A nanobody against a helix-hairpin-helix domain

An arginine stands out on the helix at the heart of this site, with a long, positively charged side chain beside a stretch of alanine, valine and leucine. The target is a helix-hairpin-helix domain-containing protein from Actinomycetota. All structures and binding outcomes here are computed, and none comes from an experiment.

Target: MKKPKKSNQDLDISQAELDRYESLDREWREYGISAPARRALVDAKLYKVSDLRKISQSDLEDLHGMGKSAVARLKVLMNAKKIKFLP

Starting nanobody: QVQLVESGGGLVQAGGSLRLSCTASGRTSSILLMAWFRQAPGKEREFLATVDWDSGSTYYMDSVKGRFTISRDKGKNTVYLQMDSLKPEDTAVYYCTAALDSYPDVSYWGQGTQVTVSS

In silico complex, binder last:
Amino acid sequence: MKKPKKSNQDLDISQAELDRYESLDREWREYGISAPARRALVDAKLYKVSDLRKISQSDLEDLHGMGKSAVARLKVLMNAKKIKFLP
Amino acid sequence: QVQLVESGGGLVQAGGSLRLSCTASGRTSSILLMAWFRQAPGKEREFLATVDWDSGSTYYMDSVKGRFTISRDKGKNTVYLQMDSLKPEDTAVYYCTAALDSYPDVSYWGQGTQVTVSS
């Protein structure tokens, strides 16, 4: 159910749903990942850079809200931590 | 096949400034963004700042926001890091890296450039 009715331009995302994303996306927020991309990552159960080894690059790129800029930033972070996408 | 070469490091007194450069060569048309990291002895590499290659949009970690400025010159395939108000804790080897559009992604890190800030 939606409460409040309107929070951003994407949809009628409830405050409870926004609070849930905020409780799970802290690492992404620290790296400046955009809100749509953070929601995509959380919905895919990816909460930190090390979790990106659980998904292929093509599947990441196909997530709704995942733009090229967000993917590029994630790849830089993965590279620094020596994390690779699934084949 | 992108090669990255960092330069501009050196010894500077606290409060001083340095400007680092990183020049990319090879297949540079696939670059999506460039970024700066640093690594102090005994520490993990620390992400500092990034610039989107086409848009020029930047992002900075809080530790350097307001003191460091990342910029790029697409014509020279070069990213810069202007470092102002330097502190002894900024002493590190500074590295640049690039994210490419190609798959599989290959990470390129140069030898880095040493920055030493004396008190």
């Amino acid at each position: 159910m939606k409460k409040p009715k309107k929070s951003n331009q994407d949809l009628d995302i409830s405050q409870a749903e926004l609070d849930r994303y905020e409780s799970l996306d802290r690492e992404w927020r620290e790296y400046g990942i955009s809100a749509p991309a953070r929601r995509a990552l959380v919905d895919a159960k990816l909460y930190k850079v090390s979790d990106l080894r659980k998904i292929s690059q093509s599947d990441l790129e196909d997530l709704h809200g995942m733009g090229k800029s967000a993917v590029a930033r994630l790849k830089v972070l993965m590279n620094a931590k020596k994390i690779k996408f699934l084949p | 096949q992108v090669q990255l070469v960092e330069s501009g490091g050196g010894l500077v007194q606290a409060g001083g400034s340095l400007r680092l450069s990183c020049t990319a060569s090879g297949r540079t048309s696939s670059i999506l963004l460039m970024a700066w990291f640093r690594q102090a002895p005994g520490k993990e590499r620390e992400f500092l700042a990034t610039v989107d290659w086409d848009s020029g949009s930047t992002y900075y970690m809080d530790s350097v926001k307001g003191r460091f400025t990342i910029s790029r010159d697409k014509g020279k395939n070069t990213v810069y890091l202007q470092m102002d108000s330097l502190k002894p804790e900024d002493t590190a080897v500074y590295y640049c890296t690039a994210a490419l559009d190609s798959y599989p992604d290959v990470s390129y890190w140069g030898q880095g450039t040493q920055v030493t800030v004396s008190s």

Numbering is sequential along each chain and follows no antibody scheme. The arginine is the target's R73. Mutated residues always belong to the nanobody, and the residues they contact belong to the target. Each variant is built on and compared with the working design, the best so far.

1. What follows from D to T at position 52, D to T at 101 and D to L at 105? D52 grazes S69 and R73, D101 forms a salt bridge with K68, and D105 rests against K75. Prediction: The variant scores below the starting design and has no reliable pose. Removing acids that face a positively charged surface may be the cost.

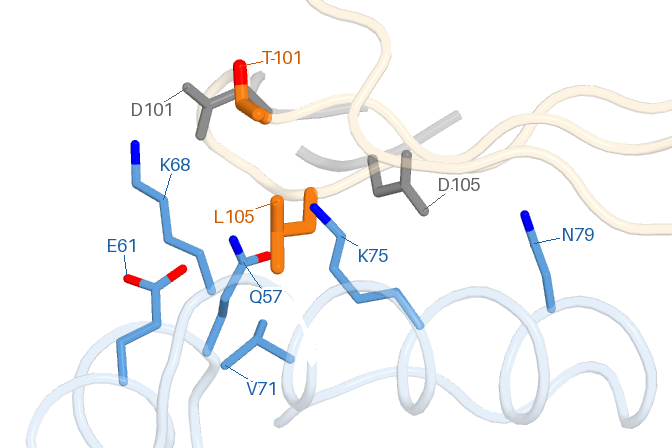
D to L at 105 and D to T at 101 near target K68 and K75, overlaid on the earlier pose, with old side chains gray, new ones orange and target residues blue. Each close-up shows one of several predicted models, with close polar atoms joined by dashes; the text follows the consensus of the predictions, so the two can differ.

2. How about Y to Q at position 59, Y to K at 103 and D to Y at 105? Y59, in CDR2, lies against Y31 and G32 and hydrogen-bonds to the E30 backbone. Y103 skims Q57, and D105 meets K75. Prediction: Predicted affinity is essentially unchanged, and the starting design stays. Q59 contacts G32 and R73, K103 pairs with E61, and Y105 covers K75 and V76, perhaps offsetting the lost hydrogen bond.

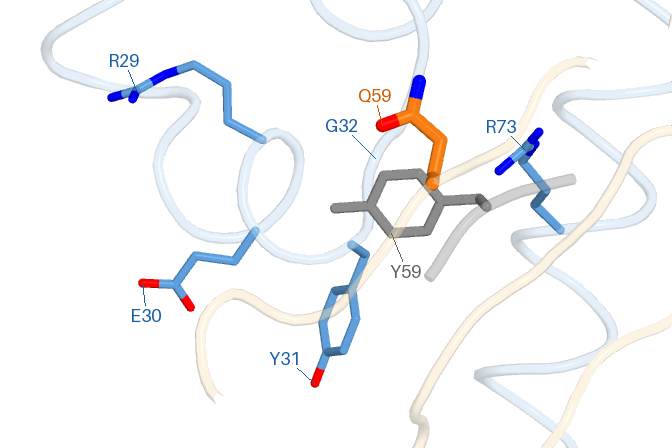
Y to Q at 59, with target E30, Y31, G32 and R73.

3. What of L to Q at position 32, Y to L at 103 and S to Y at 107? L32, in CDR1, sits on A72, while Y103 brushes Q57 and S107 meets N79. Prediction: The set is predicted to be severely damaging, with no credible complex. Polar glutamine may suit the alanine poorly, or tyrosine may crowd position 107.

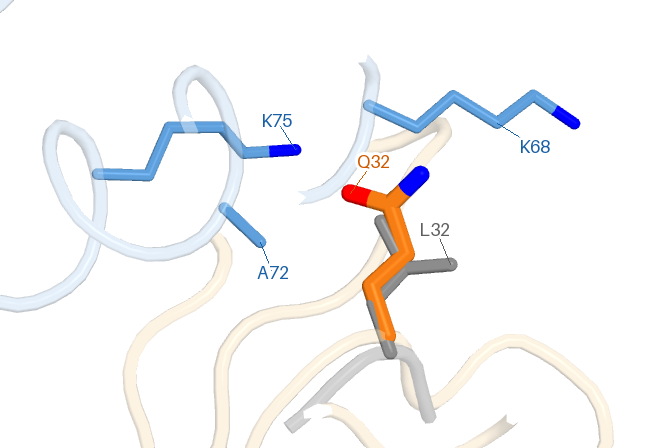
L to Q at 32, with target K68, A72 and K75.

4. What happens with L to G at position 32, Y to E at 59 and S to I at 102? L32 covers A72, Y59 lies along E30 to G32, and S102 grazes K75. Prediction: Predicted affinity decreases sharply, and the pose is uncertain. Glycine gives up the nonpolar contact, and glutamate could repel the target's E30.

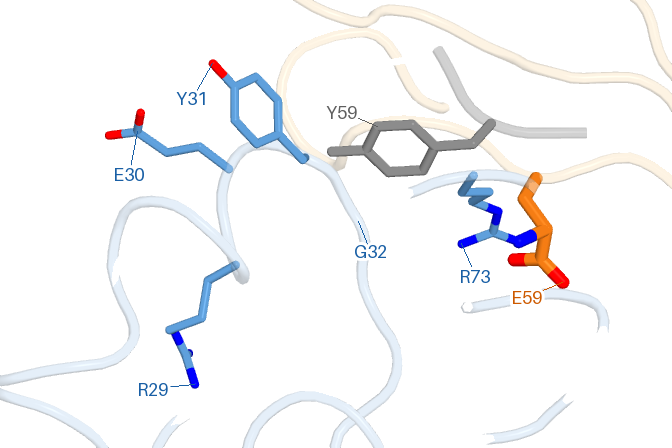
Y to E at 59, with target E30, Y31 and G32.

5. How do L to Y at position 33 and Y to T at 103 fare? L33 nestles among A72, R73 and V76, and Y103 only skims Q57. Prediction: The pair scores far below the working design and cannot be placed reliably. An aromatic ring may be too bulky so close to the helix.

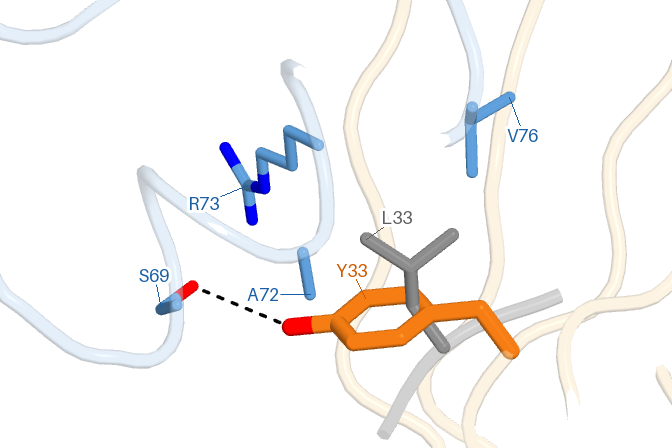
L to Y at 33, with target A72, R73 and V76.

6. What about L to M at position 33, Y to S at 103 and S to A at 107? L33 contacts A72, R73 and V76, Y103 brushes Q57, and S107 meets N79. Prediction: Predicted affinity increases, and this becomes the working design. M33 keeps only V76, the S103 backbone hydrogen-bonds to K75, and A107 touches V76 and N79. The nanobody's M61 also reaches E30. Smaller side chains may let CDR3 settle closer, though no mutation is tested alone.

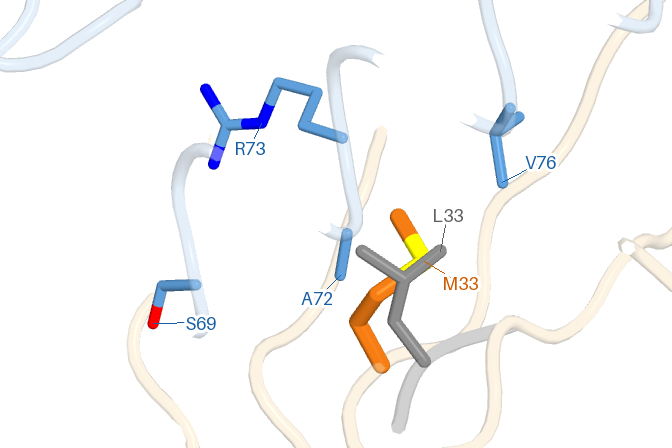
L to M at 33, with target A72, R73 and V76.

7. What comes of L to Y at position 32, M to L at 33 and D to S at 54? L32 rests on A72 and M33 on V76, while D54 has no lasting partner. Prediction: The variant scores below the working design. Y32 spreads over K68, S69 and A72 and hydrogen-bonds to the S69 backbone, L33 meets A72 and R73, and S54 stays free. The nanobody's D52 gains a salt bridge with R73. These contacts do not explain the decline.

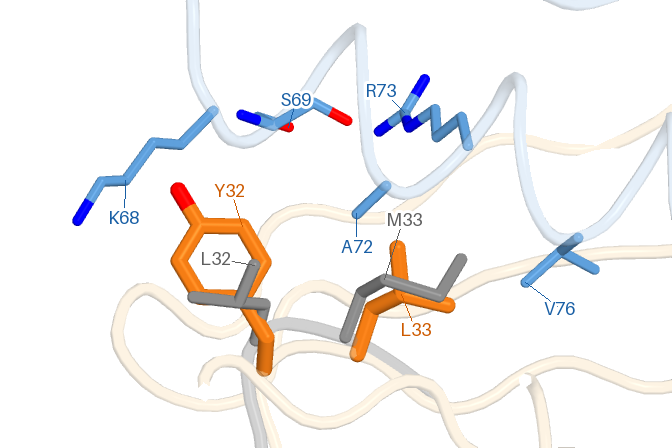
M to L at 33 and L to Y at 32, with target K68, S69, A72, R73 and V76.

8. What follows from D to T at position 52, Y to L at 59 and P to H at 104? Here D52 hydrogen-bonds to S69, Y59 to the backbone of R29 and E30, and the P104 backbone to K75. Prediction: The combination is predicted to be very damaging, leaving no dependable pose. Leucine lacks tyrosine's hydroxyl, and replacing proline may loosen CDR3.

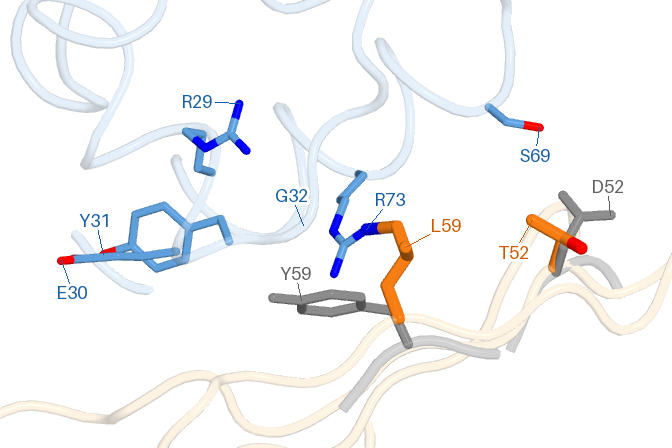
Y to L at 59 and D to T at 52, with target R29, E30, S69 and R73.

9. How about M to L at position 33 with V to H at 106? M33 lies on V76, and V106 grazes K75. Prediction: The pair is predicted to be advantageous and is carried forward. L33 contacts A72 and R73, and H106 reaches F85. Since the same leucine also appears in lower-scoring variant 7, histidine against the aromatic ring is a plausible, unproven source of the gain.

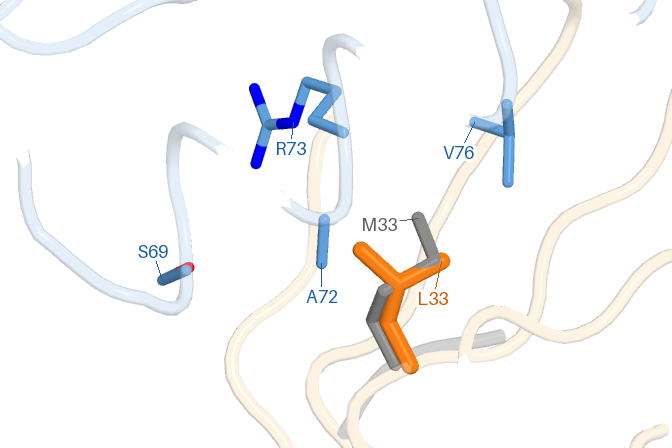
M to L at 33, with target A72, R73 and V76.

10. What of Y to I at position 59 and T to Y at 97? Y59 hydrogen-bonds to the backbone of E30 and G32 and leans on Y31 and R73. T97 touches V76. Prediction: Predicted affinity decreases steeply, and no convincing pose emerges. Isoleucine cannot make those side-chain hydrogen bonds, and tyrosine may not fit against V76.

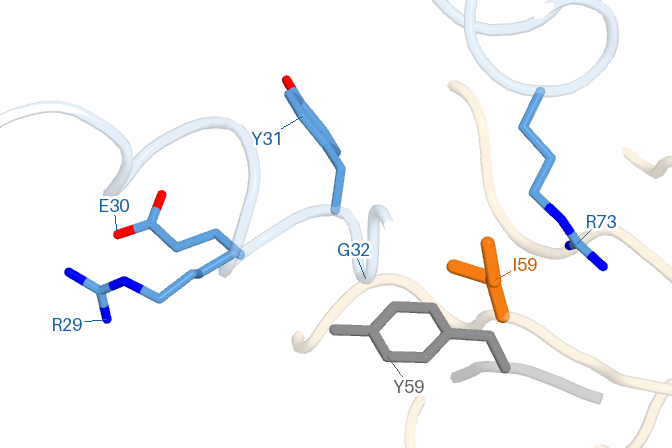
Y to I at 59, with target E30, Y31, G32 and R73.

11. What happens with D to S at position 54, D to E at 101 and H to V at 106? D54 has no regular contact, D101 pairs with K68, and H106 rests on F85. Prediction: This scores below the working design. E101 keeps the salt bridge, while neither S54 nor V106 holds a partner. Losing the F85 contact is a likely cause, consistent with variant 9.

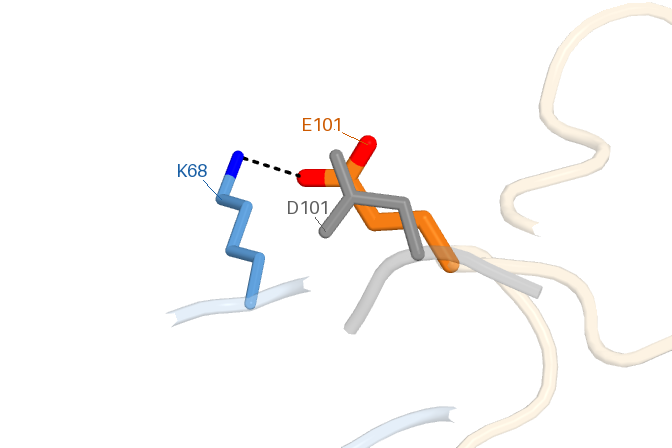
D to E at 101, with target K68.

12. How do L to I at position 33, D to E at 105 and A to Y at 107 fare? L33 meets A72 and R73, D105 now lacks a stable partner, and A107 touches V76 and N79. Prediction: The variant scores far below the working design, with its placement unresolved. As in variant 3, tyrosine at 107 may be too large.

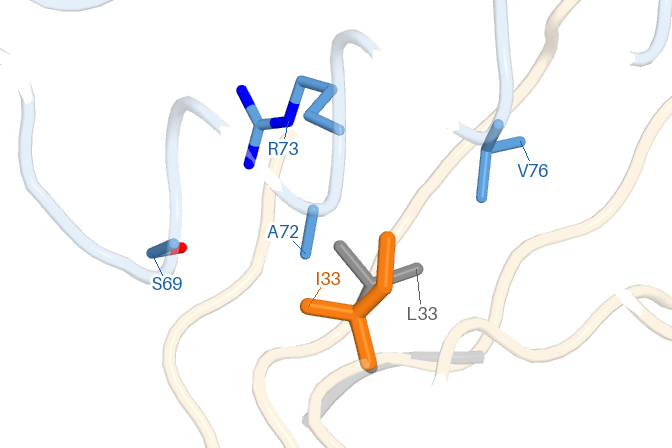
L to I at 33, with target A72, R73 and V76.

13. What about L to I at position 33 with D to S at 101? L33 lies against A72 and R73, and D101 pairs with K68. Prediction: Predicted affinity decreases. I33 keeps both contacts and adds V76, but S101 finds no partner. Elsewhere, the nanobody's Y59 trades R73 for contacts with R29 and E30, its P104 backbone bonds to K75, and its T97 leaves V76. The missing salt bridge may outweigh the gains.

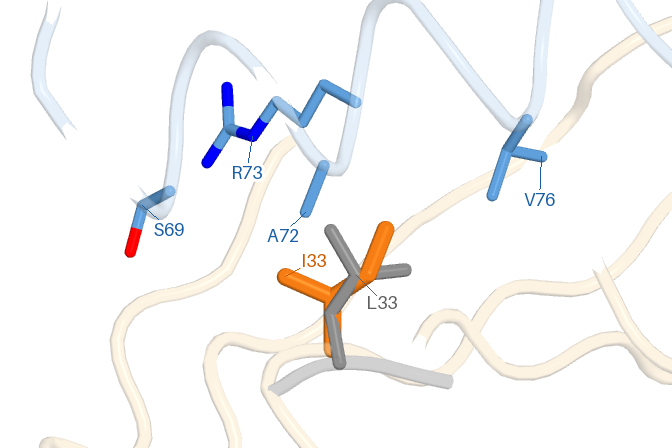
L to I at 33, with target S69, A72, R73 and V76.

14. What comes of L to Y at position 33 and D to W at 101? L33 touches A72 and R73, and D101 balances the charge of K68. Prediction: The pair is predicted to be highly damaging and yields no trustworthy pose. Both rings could crowd the helix, and tryptophan cannot form the salt bridge.

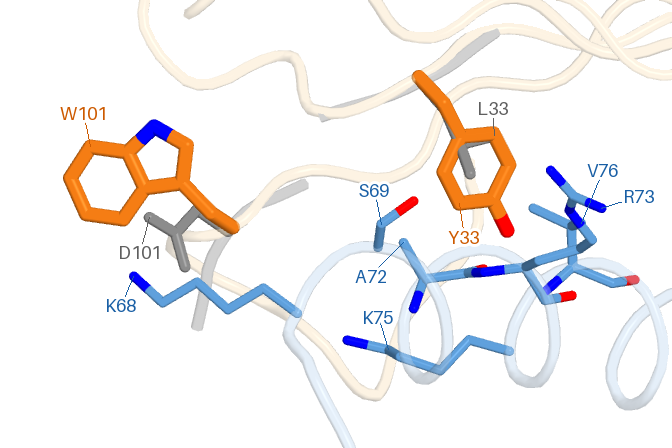
L to Y at 33 and D to W at 101, overlaid on the earlier pose, with target K68, A72, R73 and V76.

15. What follows from L to S at position 32, L to I at 33 and T to S at 97? L32 covers A72, L33 meets A72 and R73, and T97 touches V76. Prediction: Predicted affinity decreases greatly. I33 preserves the leucine's contacts, but S32 and S97 hardly reach A72 and V76. The small serines probably leave this nonpolar patch poorly covered.

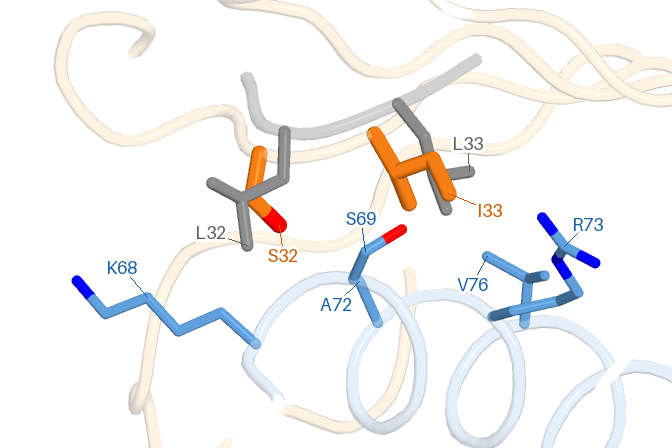
L to I at 33 and L to S at 32, with target A72, R73 and V76.

16. How about L to E at position 33, A to M at 99 and H to L at 106? L33 contacts A72 and R73, A99 sits on A72, and H106 rests on F85. Prediction: The variant scores above the working design and replaces it. E33 forms a salt bridge with R73 and touches V76, M99 spans A72 and K75, and L106 lies against V76 and N79. The pose shifts. On the nanobody, L32 gains K68, framework E44 pairs with K82, F47 trades Y31 for V76, F37 leaves V76, and Y59 loses its bond to the E30 backbone. Charge pairing and fuller coverage of the helix may both contribute.

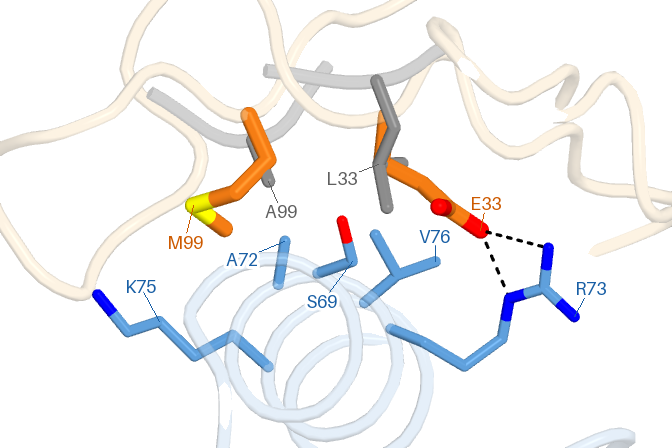
L to E at 33 and A to M at 99, with target A72, R73, K75 and V76.

17. What of T to E at position 50, M to F at 99 and D to I at 101? T50 leans on R73, M99 spans A72 and K75, and D101 pairs with K68. Prediction: Predicted affinity decreases sharply, without a credible pose. The K68 salt bridge is no longer possible, and rigid phenylalanine may fit worse than flexible methionine.

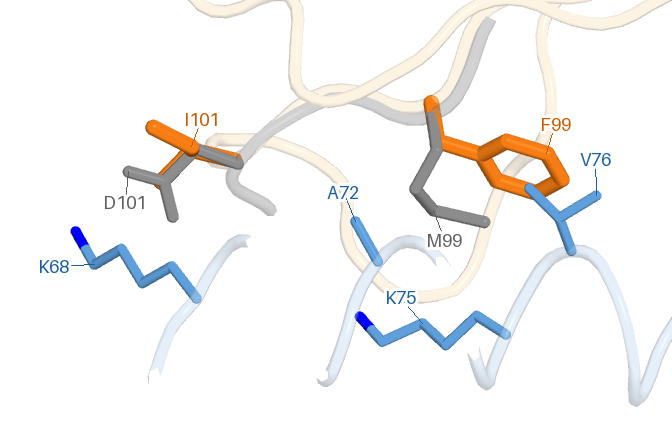
M to F at 99 and D to I at 101, overlaid on the earlier pose, with target K68, A72 and K75.

18. What happens with L to D at position 32, D to E at 52 and Y to V at 59? L32 contacts K68 and A72, D52 skims S69 and R73, and Y59 lies against E30, Y31 and L77. Prediction: The set scores far below the working design, and the complex is poorly defined. Aspartate may be unwelcome against A72, and valine is probably too short to replace tyrosine.

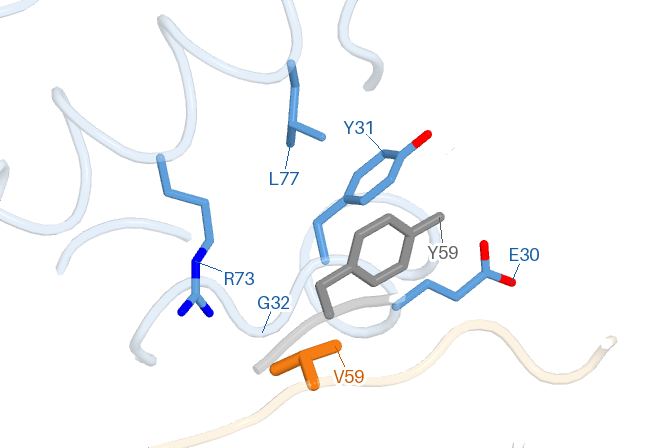
Y to V at 59, with target E30, Y31 and L77.

The best design overall is variant 16, which differs from the start by E33, M99, S103, L106 and A107. It scores far above the starting nanobody, and its predicted interface carries moderate confidence.

Final nanobody: QVQLVESGGGLVQAGGSLRLSCTASGRTSSILEMAWFRQAPGKEREFLATVDWDSGSTYYMDSVKGRFTISRDKGKNTVYLQMDSLKPEDTAVYYCTAMLDSSPDLAYWGQGTQVTVSS

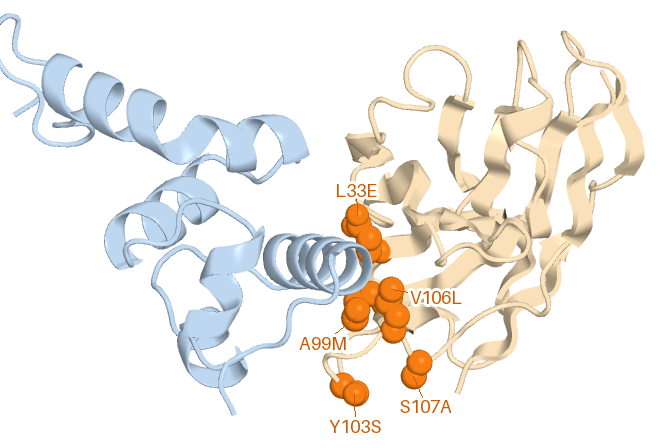
The final complex, with the target pale blue, the nanobody pale orange and side chains that differ from the start as orange spheres.

What does this target want from a binder? The predictions favor nonpolar cover for its A72, V76, L77 and A80, supplied by the nanobody's L32, M99, L106 and framework F37 and F47. Around that patch they favor acids facing the target's positive charges: D101 for K68, E33 for R73 and E44 for K82. The nanobody's T50 and S57 backbone also engage R73. Tyrosine at 59 suits the target's E30 and Y31, although glutamine is predicted to be tolerated in one combination.

The predictions disfavor replacing the nanobody's L32 or D101, placing tyrosine at 33 or 107, and putting aliphatic or acidic side chains at 59. Every variant combines mutations, so these preferences for single positions remain inferences.